Q: The target is an anti-sigma factor antagonist from Eubacteriales, and the binder is a nanobody, both numbered sequentially rather than by an antibody scheme. How does the starting design sit?

Target: MNVTIEKCGDELIAALAGEIDHHNSKQIREAIDAELERGGYKLLTFDLESVSFMDSSGIGIVLGRYKVVSKRGGRLRIINANRRVERILRMAGIFSIAEYRQRRA

Starting nanobody: QVQLQESGGGLVQAGGSLRLSCKASGISVSTYDFTWYRQAPGKERELVALISIRGRIYTVDSVKGRFTISRDNVQNTVYLEMNNLKPEDTAVYYCNADDLDTRADYWGQGTQVTVSS

Modelled complex:
Amino acid sequence: MNVTIEKCGDELIAALAGEIDHHNSKQIREAIDAELERGGYKLLTFDLESVSFMDSSGIGIVLGRYKVVSKRGGRLRIINANRRVERILRMAGIFSIAEYRQRRA
Amino acid sequence: QVQLQESGGGLVQAGGSLRLSCKASGISVSTYDFTWYRQAPGKERELVALISIRGRIYTVDSVKGRFTISRDNVQNTVYLEMNNLKPEDTAVYYCNADDLDTRADYWGQGTQVTVSS
Repeated sequence: MNVTIEKCGDELIAALAGEIDHHNSKQIREAIDAELERGGYKLLTFDLESVSFMDSSGIGIVLGRYKVVSKRGGRLRIINANRRVERILRMAGIFSIAEYRQRRA
Repeated sequence: QVQLQESGGGLVQAGGSLRLSCKASGISVSTYDFTWYRQAPGKERELVALISIRGRIYTVDSVKGRFTISRDNVQNTVYLEMNNLKPEDTAVYYCNADDLDTRADYWGQGTQVTVSS
């Protein structure tokens, strides 16, 4: 399973897993969007602890969900990316729109 | 011990092509993530392209479609093929090898690429 959704108060947590690409991006988007429709979350968190790689499809998931959440006054957060995924996020400019917490050393 | 040596830089006219090489010794290119970085005068060093140990590739949007990273396990070398070069690509290009598990990383000394208008 490439996505697990958890609700914690005003926070929606999307824990992603594996290599995120066009093979799994539709399933991930649909799962997150279904929950965003159900509630007015103030924070959407992507937990990337189990993510080994992201391509442009994976980046698109993050950007698209940022647009949805920010229009409603919410924020986007990314946690637990490994060094490889962190470098990809930096190349994609994600840190300009998302709060980021570095993985514990 | 571990050394990365970049080569293939030089002066080229806009629209031209270059292939940079990063020859590794003391490590196998097949077991490290490799990243090309570049740094233009007065600017911060920036990521250009990454190839993971599984061969997955990410390339920054500004050079996507023009630059291609690749790995040759037999030659123990990582390449950056640069096409349709522009003056804004002028920079010193650096090769980086990173081991996610040990957090050890290594850098080459860099190779200058100069693109004339």

A: All structures and binding outcomes here are computed, not measured. The binder's D33, D98 and D105 form salt bridges with a helical run of target arginines, R83, R84 and R87, while its R56 pairs with the target's loop acids E19 and D21. Binder L47, L50 and Y58 rest against the same helix, with L47 and Y58 reaching target M91. This design is the first reference, and each mutant is built on and compared with the current one.

Q: What happens to affinity when Y58D and R103D are introduced into the binder?

A: Predicted affinity falls sharply, and no reliable pose emerges. Y58 lies against target D55, I59, I88 and M91, and R103 against target R83. Both become short acids, and their effects cannot be separated.

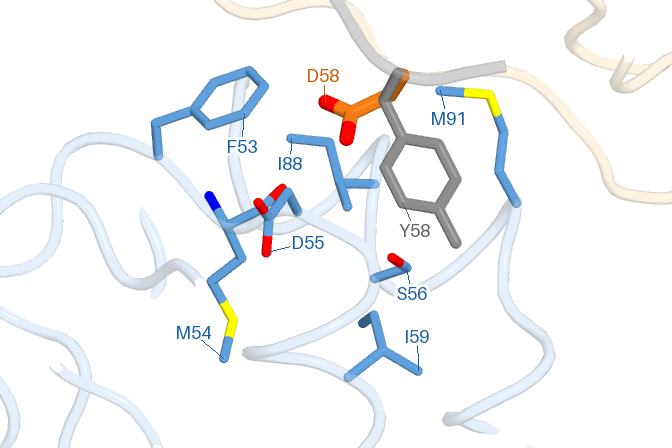
Y58D overlaid on the reference pose near target D55, I59, I88 and M91, with the old side chain gray, the new orange and target residues blue. Each close-up shows one of several predicted models, with close polar atoms joined by dashes; only those that persist from model to model count as bonds in the text.

Q: Are L50Q and R56T tolerated without loss of affinity?

A: No, much predicted affinity is lost, and the placement is uncertain. Glutamine puts a polar group where leucine meets target R84 and R87, and threonine cannot make R56's salt bridges. Either could matter.

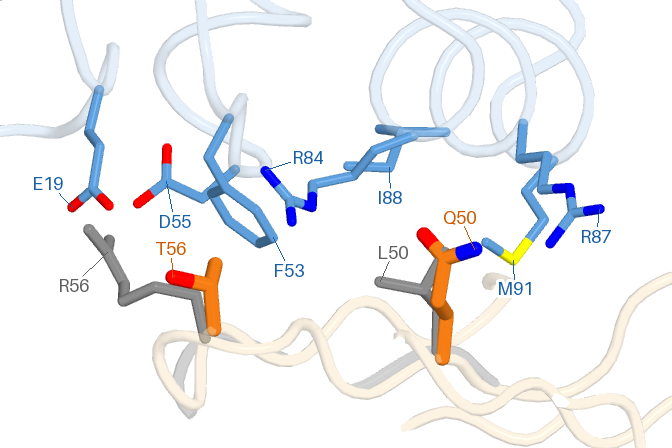
R56T and L50Q overlaid on the reference pose near target E19, F53, R84 and R87.

Q: For binding, is the mutant with D33S, I53N, I57F and D105E an upgrade or a downgrade?

A: A large predicted downgrade, without a dependable pose. I53 and I57 only graze the target, and D105E keeps its charge, so suspicion falls on losing D33's salt bridge to target R84.

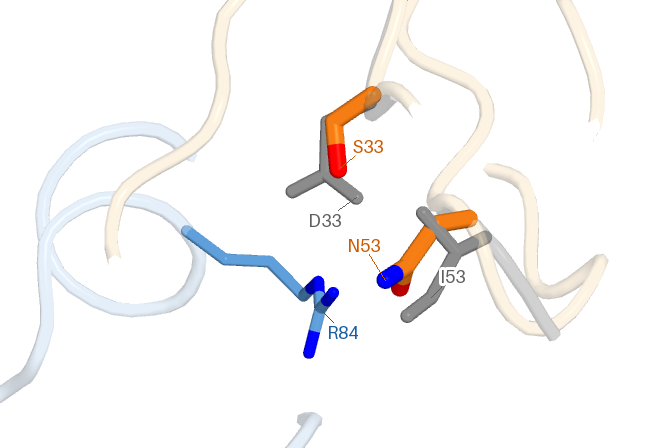
D33S and I53N overlaid on the reference pose near target R84.

Q: What happens with I53V, Y58E, L100E and R103N?

A: Predicted affinity holds steady, and the reference stays. V53 still grazes target R84. E58 trades target I59 and M91 for F53, keeping D55 and I88. Binder D105 loses its salt bridge to target R83, but E100, N103 and the nearby binder backbone now hydrogen-bond to that residue, which may compensate.

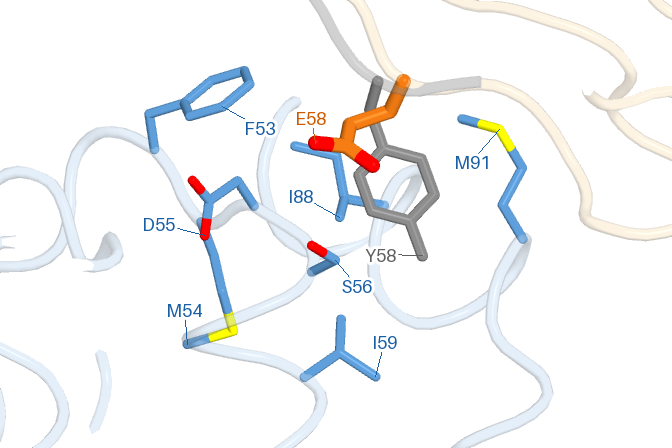
Y58E near target F53, D55, I59, I88 and M91.

Q: Are S52T, I53D and Y58A tolerated?

A: Yes, and predicted affinity even improves, making this the reference. D53 turns a glancing contact into a salt bridge with target R84, and T52 adds contact with target F53. Binder Y37 gains a hydrogen bond to target R87, and L50 shifts from target R84 to M91. These gains seem to outweigh A58 retaining only target M91 and R56 losing target D21.

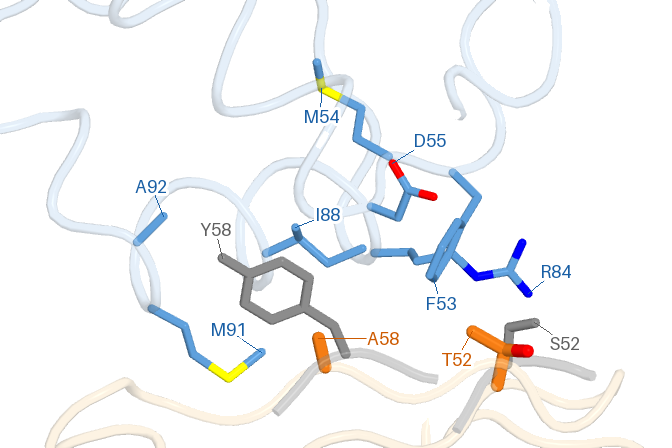
Y58A and S52T near target F53, R84, I88 and M91.

Q: Is the mutant with D33Y, T35Y, N96D and R103F an upgrade or a downgrade?

A: A steep downgrade in the prediction, with no settled pose. D33's acid disappears from beside target R84, bulky rings arrive near target R83 and R87, and N96's amide becomes an acid. Lost charge pairing and crowding are both plausible.

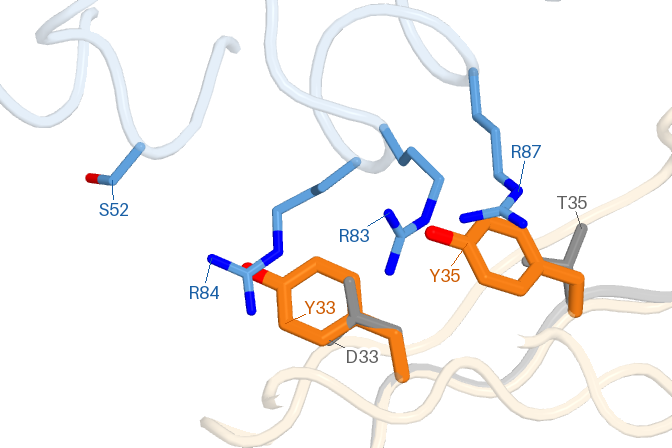
D33Y and T35Y overlaid on the reference pose near target R83, R84 and R87.

Q: What happens with D33N, D53N and L100Q?

A: Expected affinity drops heavily, and the pose is unresolved. Asparagine keeps aspartate's shape without its charge, suggesting that target R84 needs an acidic partner. However, L100, which leans on target R83 and R84, also turns polar.

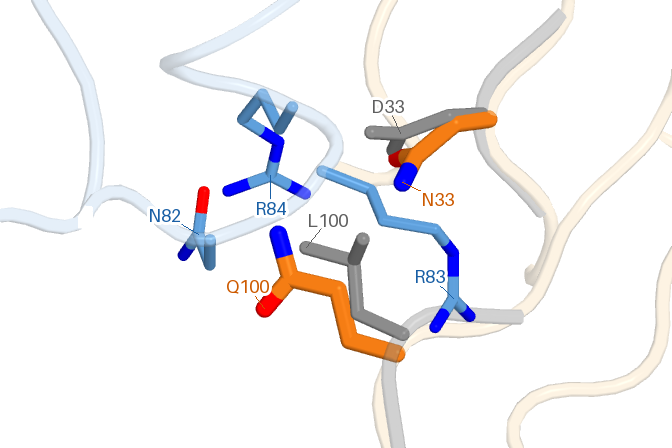
L100Q and D33N overlaid on the reference pose near target N82, R83 and R84.

Q: Are D98Q and A104Y tolerated?

A: No, the predicted loss is large. Q98 still touches target R83 and R87 but cannot form salt bridges, while Y104, like the alanine, only brushes R83. New bridges from binder D105 to target R87 and binder R56 to target D21 apparently cannot make up for D98's charge.

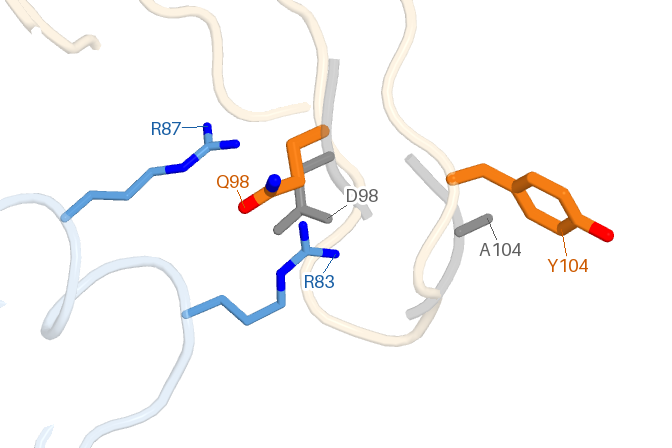
D98Q and A104Y near target R83 and R87.

Q: Is L50D with D98L an upgrade or a downgrade?

A: A major predicted downgrade, with no trustworthy pose. The swap puts charge where leucine meets target R87 and M91, and hydrocarbon where an acid pairs with target R83 and R87. Both look mismatched.

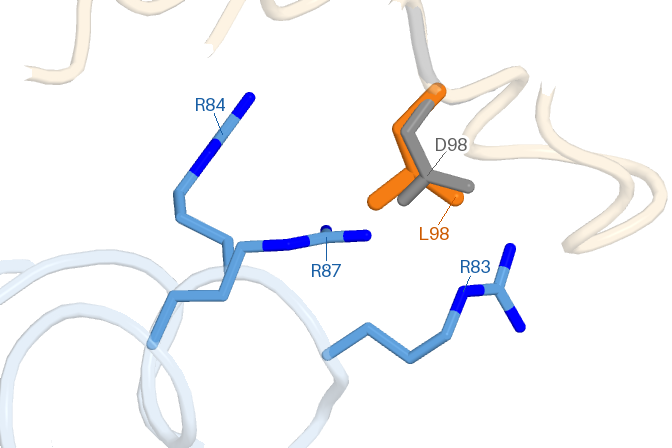
D98L overlaid on the reference pose near target R83, R84 and R87.

Q: What happens with T52S and I57T?

A: Modelled affinity is about level, so neither is kept. S52 still meets target F53 and R84, suggesting either small hydroxyl side chain fits, and position 57 still just skims target F53.

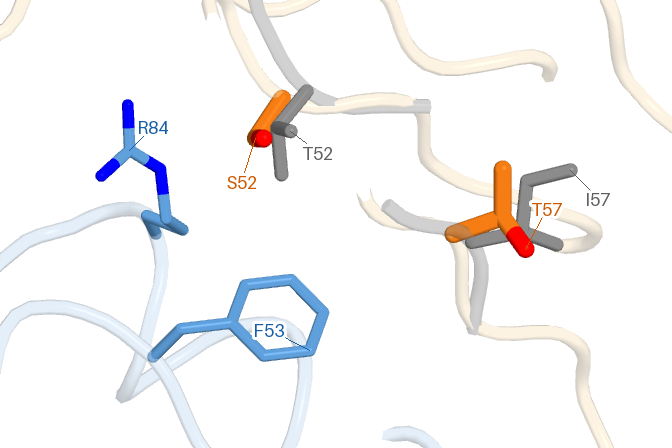
T52S and I57T near target F53 and R84.

Q: Are L50V and A58L tolerated?

A: No, predicted affinity is much lower. L58 spreads across target F53, D55, I88 and M91, but the shorter V50 has no consistent target contact, and binder Y37 loses its hydrogen bond to target R87. Leucine's reach at 50 may matter more than the added packing.

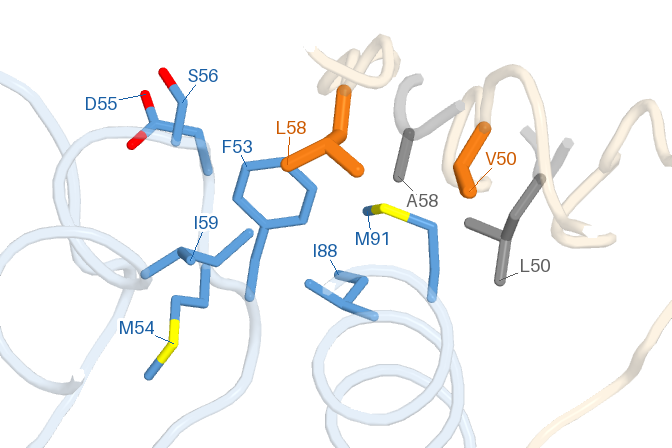
A58L and L50V near target F53, D55, I88 and M91.

Q: Is the mutant with L50T, R56L, D99G and L100I an upgrade or a downgrade?

A: A large computed downgrade, with the placement in doubt. Position 50 shortens, R56's charge is lost beside target E19, and glycine may loosen the CDR3 loop near target R83. No single cause stands out.

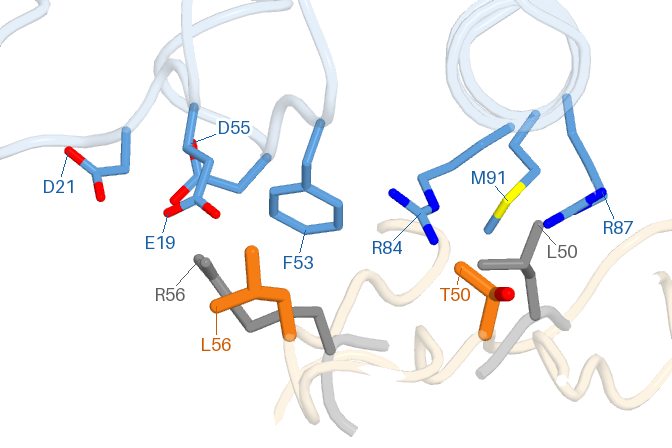
R56L and L50T near target E19, F53, R87 and M91.

Q: What happens with A58Y and T59S?

A: Predicted affinity rises, and this becomes the reference. The restored tyrosine covers target D55, I59, I88 and M91, where alanine reaches only M91, and binder R56 regains target D21. S59 remains marginal, so the ring on this largely hydrophobic patch is the likelier contributor.

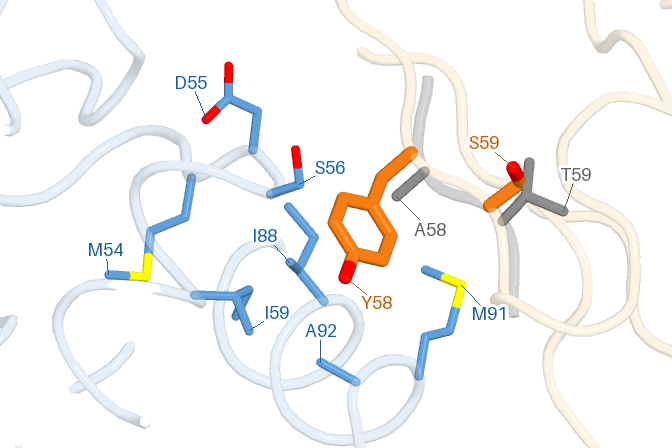
A58Y and T59S near target D55, I59, I88 and M91.

Q: Are V29I, I57T, S59T and D99E tolerated?

A: Yes, and predicted affinity improves, so all are carried into the reference. I29 and T59 make no lasting contact, and T57 only skims target F53. The backbone at binder E99 and L100 now hydrogen-bonds to target R83, and binder R56 adds a salt bridge to target D55. The benefit seems indirect and cannot be assigned to one replacement.

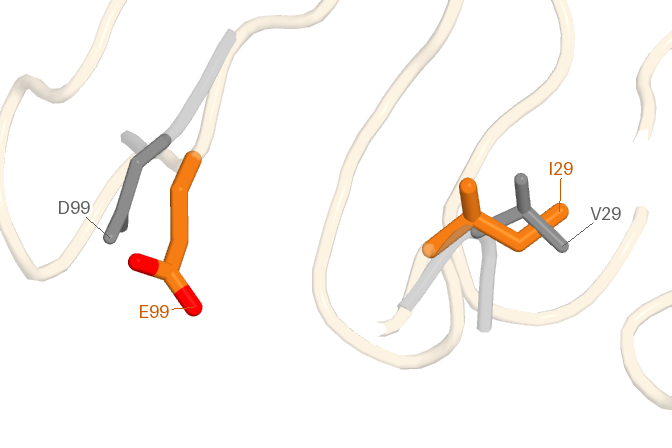
D99E and V29I, with no target residue close enough to draw.

Q: Is L50F with T52Y an upgrade or a downgrade?

A: A severe predicted downgrade, lacking a clear pose. L50 fits against target R87 and M91, and T52 against target F53 and R84. Aromatic rings may be too large for those spaces.

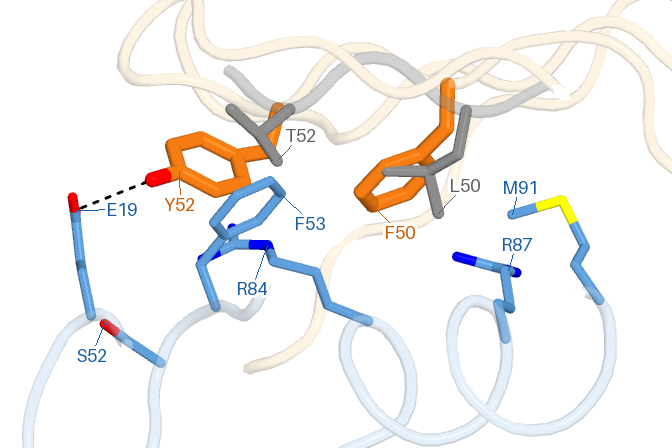
T52Y and L50F near target F53, R84, R87 and M91.

Q: What happens with L50W, D98W and L100H?

A: Expected affinity plunges, and no pose is convincing. Rings replace side chains that lie against the target's arginine run, and D98's charge is gone. Crowding or lost salt bridges could each explain it.

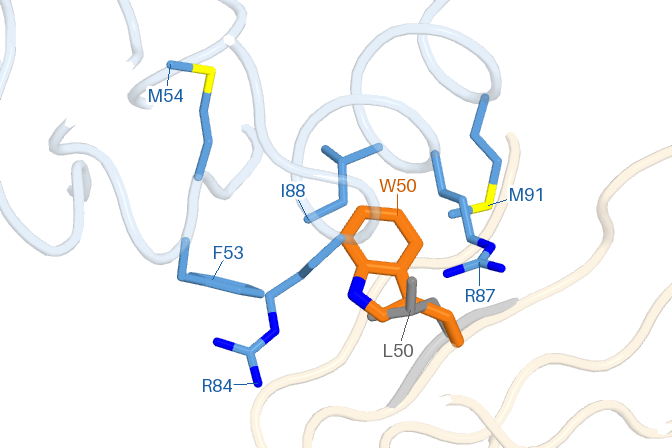
L50W overlaid on the reference pose near target R84, R87, I88 and M91.

Q: Are L50V and R56Y tolerated?

A: No, predicted affinity falls far, and the pose is unreliable. Valine again shortens position 50. Tyrosine might still rest on target F53, but cannot reproduce R56's salt bridges with target E19, D21 and D55.

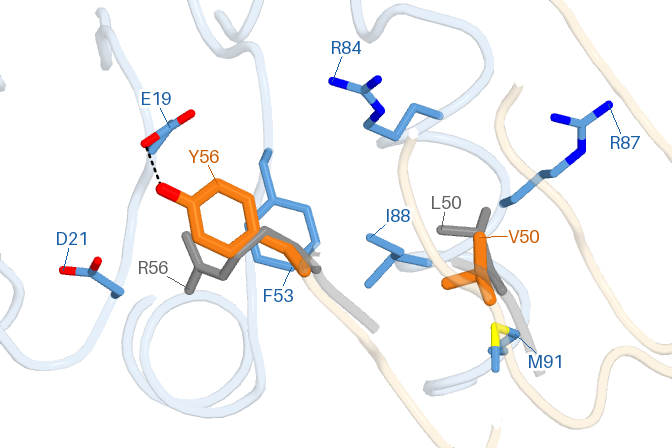
R56Y and L50V near target E19, D21, F53 and M91.

Q: Is the mutant with D33G, D98S and R103G an upgrade or a downgrade?

A: A large predicted downgrade, with no firm placement. Removing R103 could ease repulsion with target R83, but the acids that pair with target R83, R84 and R87 also vanish, which probably dominates.

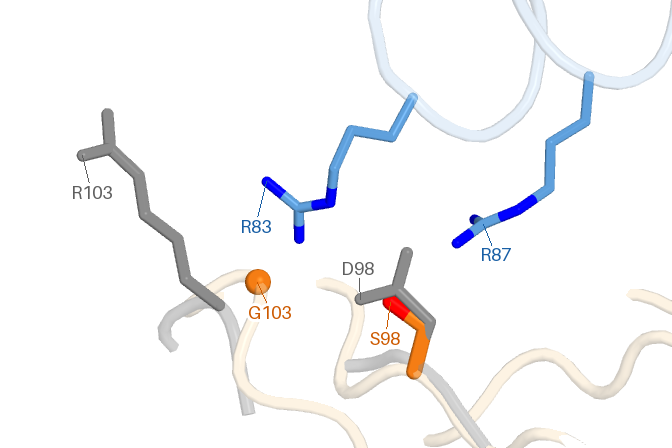
D98S and R103G overlaid on the reference pose near target R83 and R87.

Q: What happens with T52E and R56N?

A: Modelled affinity falls steeply, with no dependable pose. Asparagine lacks the length and charge that R56 offers the target's acids, and glutamate may fit poorly beside target F53, despite the nearby R84.

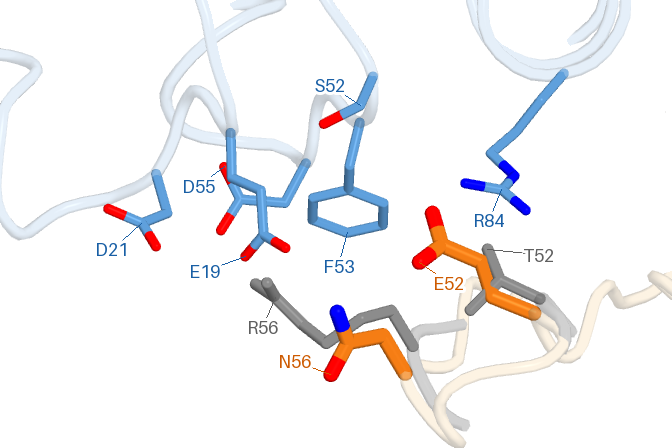
R56N and T52E near target E19, D21, F53, D55 and R84.

Q: Which design comes out best?

A: The one differing from the start by V29I, S52T, I53D, I57T and D99E. Its predicted binding is far better than the start's, and its interface is modelled with confidence.

Final nanobody: QVQLQESGGGLVQAGGSLRLSCKASGISISTYDFTWYRQAPGKERELVALITDRGRTYTVDSVKGRFTISRDNVQNTVYLEMNNLKPEDTAVYYCNADELDTRADYWGQGTQVTVSS

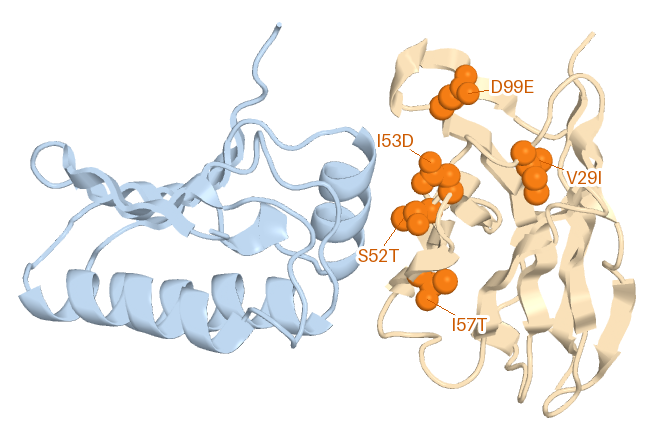
The final complex, with the target pale blue, the binder pale orange and side chains that differ from the start as orange spheres.

Q: What does this target want from a binder?

A: The predictions favor matched charges around a hydrophobic patch. Acids at binder positions 33 and 53 pair with target R84, and one at 98 with target R83 and R87, supported by backbone hydrogen bonds from binder 99 and 100 to R83. Arginine at binder 56 serves target E19, D21 and D55.

For packing, they favor leucine at binder 50 against target R87 and M91, a small threonine or serine at 52, and tyrosine at 58 over target I59, I88 and M91, although 58 is more forgiving. The binder's framework residues Y37, L47 and V60 also make contact but are never varied.

They disfavor removing those charges, changing L50's size or polarity, and putting bulk at 52. Every such mutant carries other replacements too, so these are recurring patterns or inferences rather than isolated effects.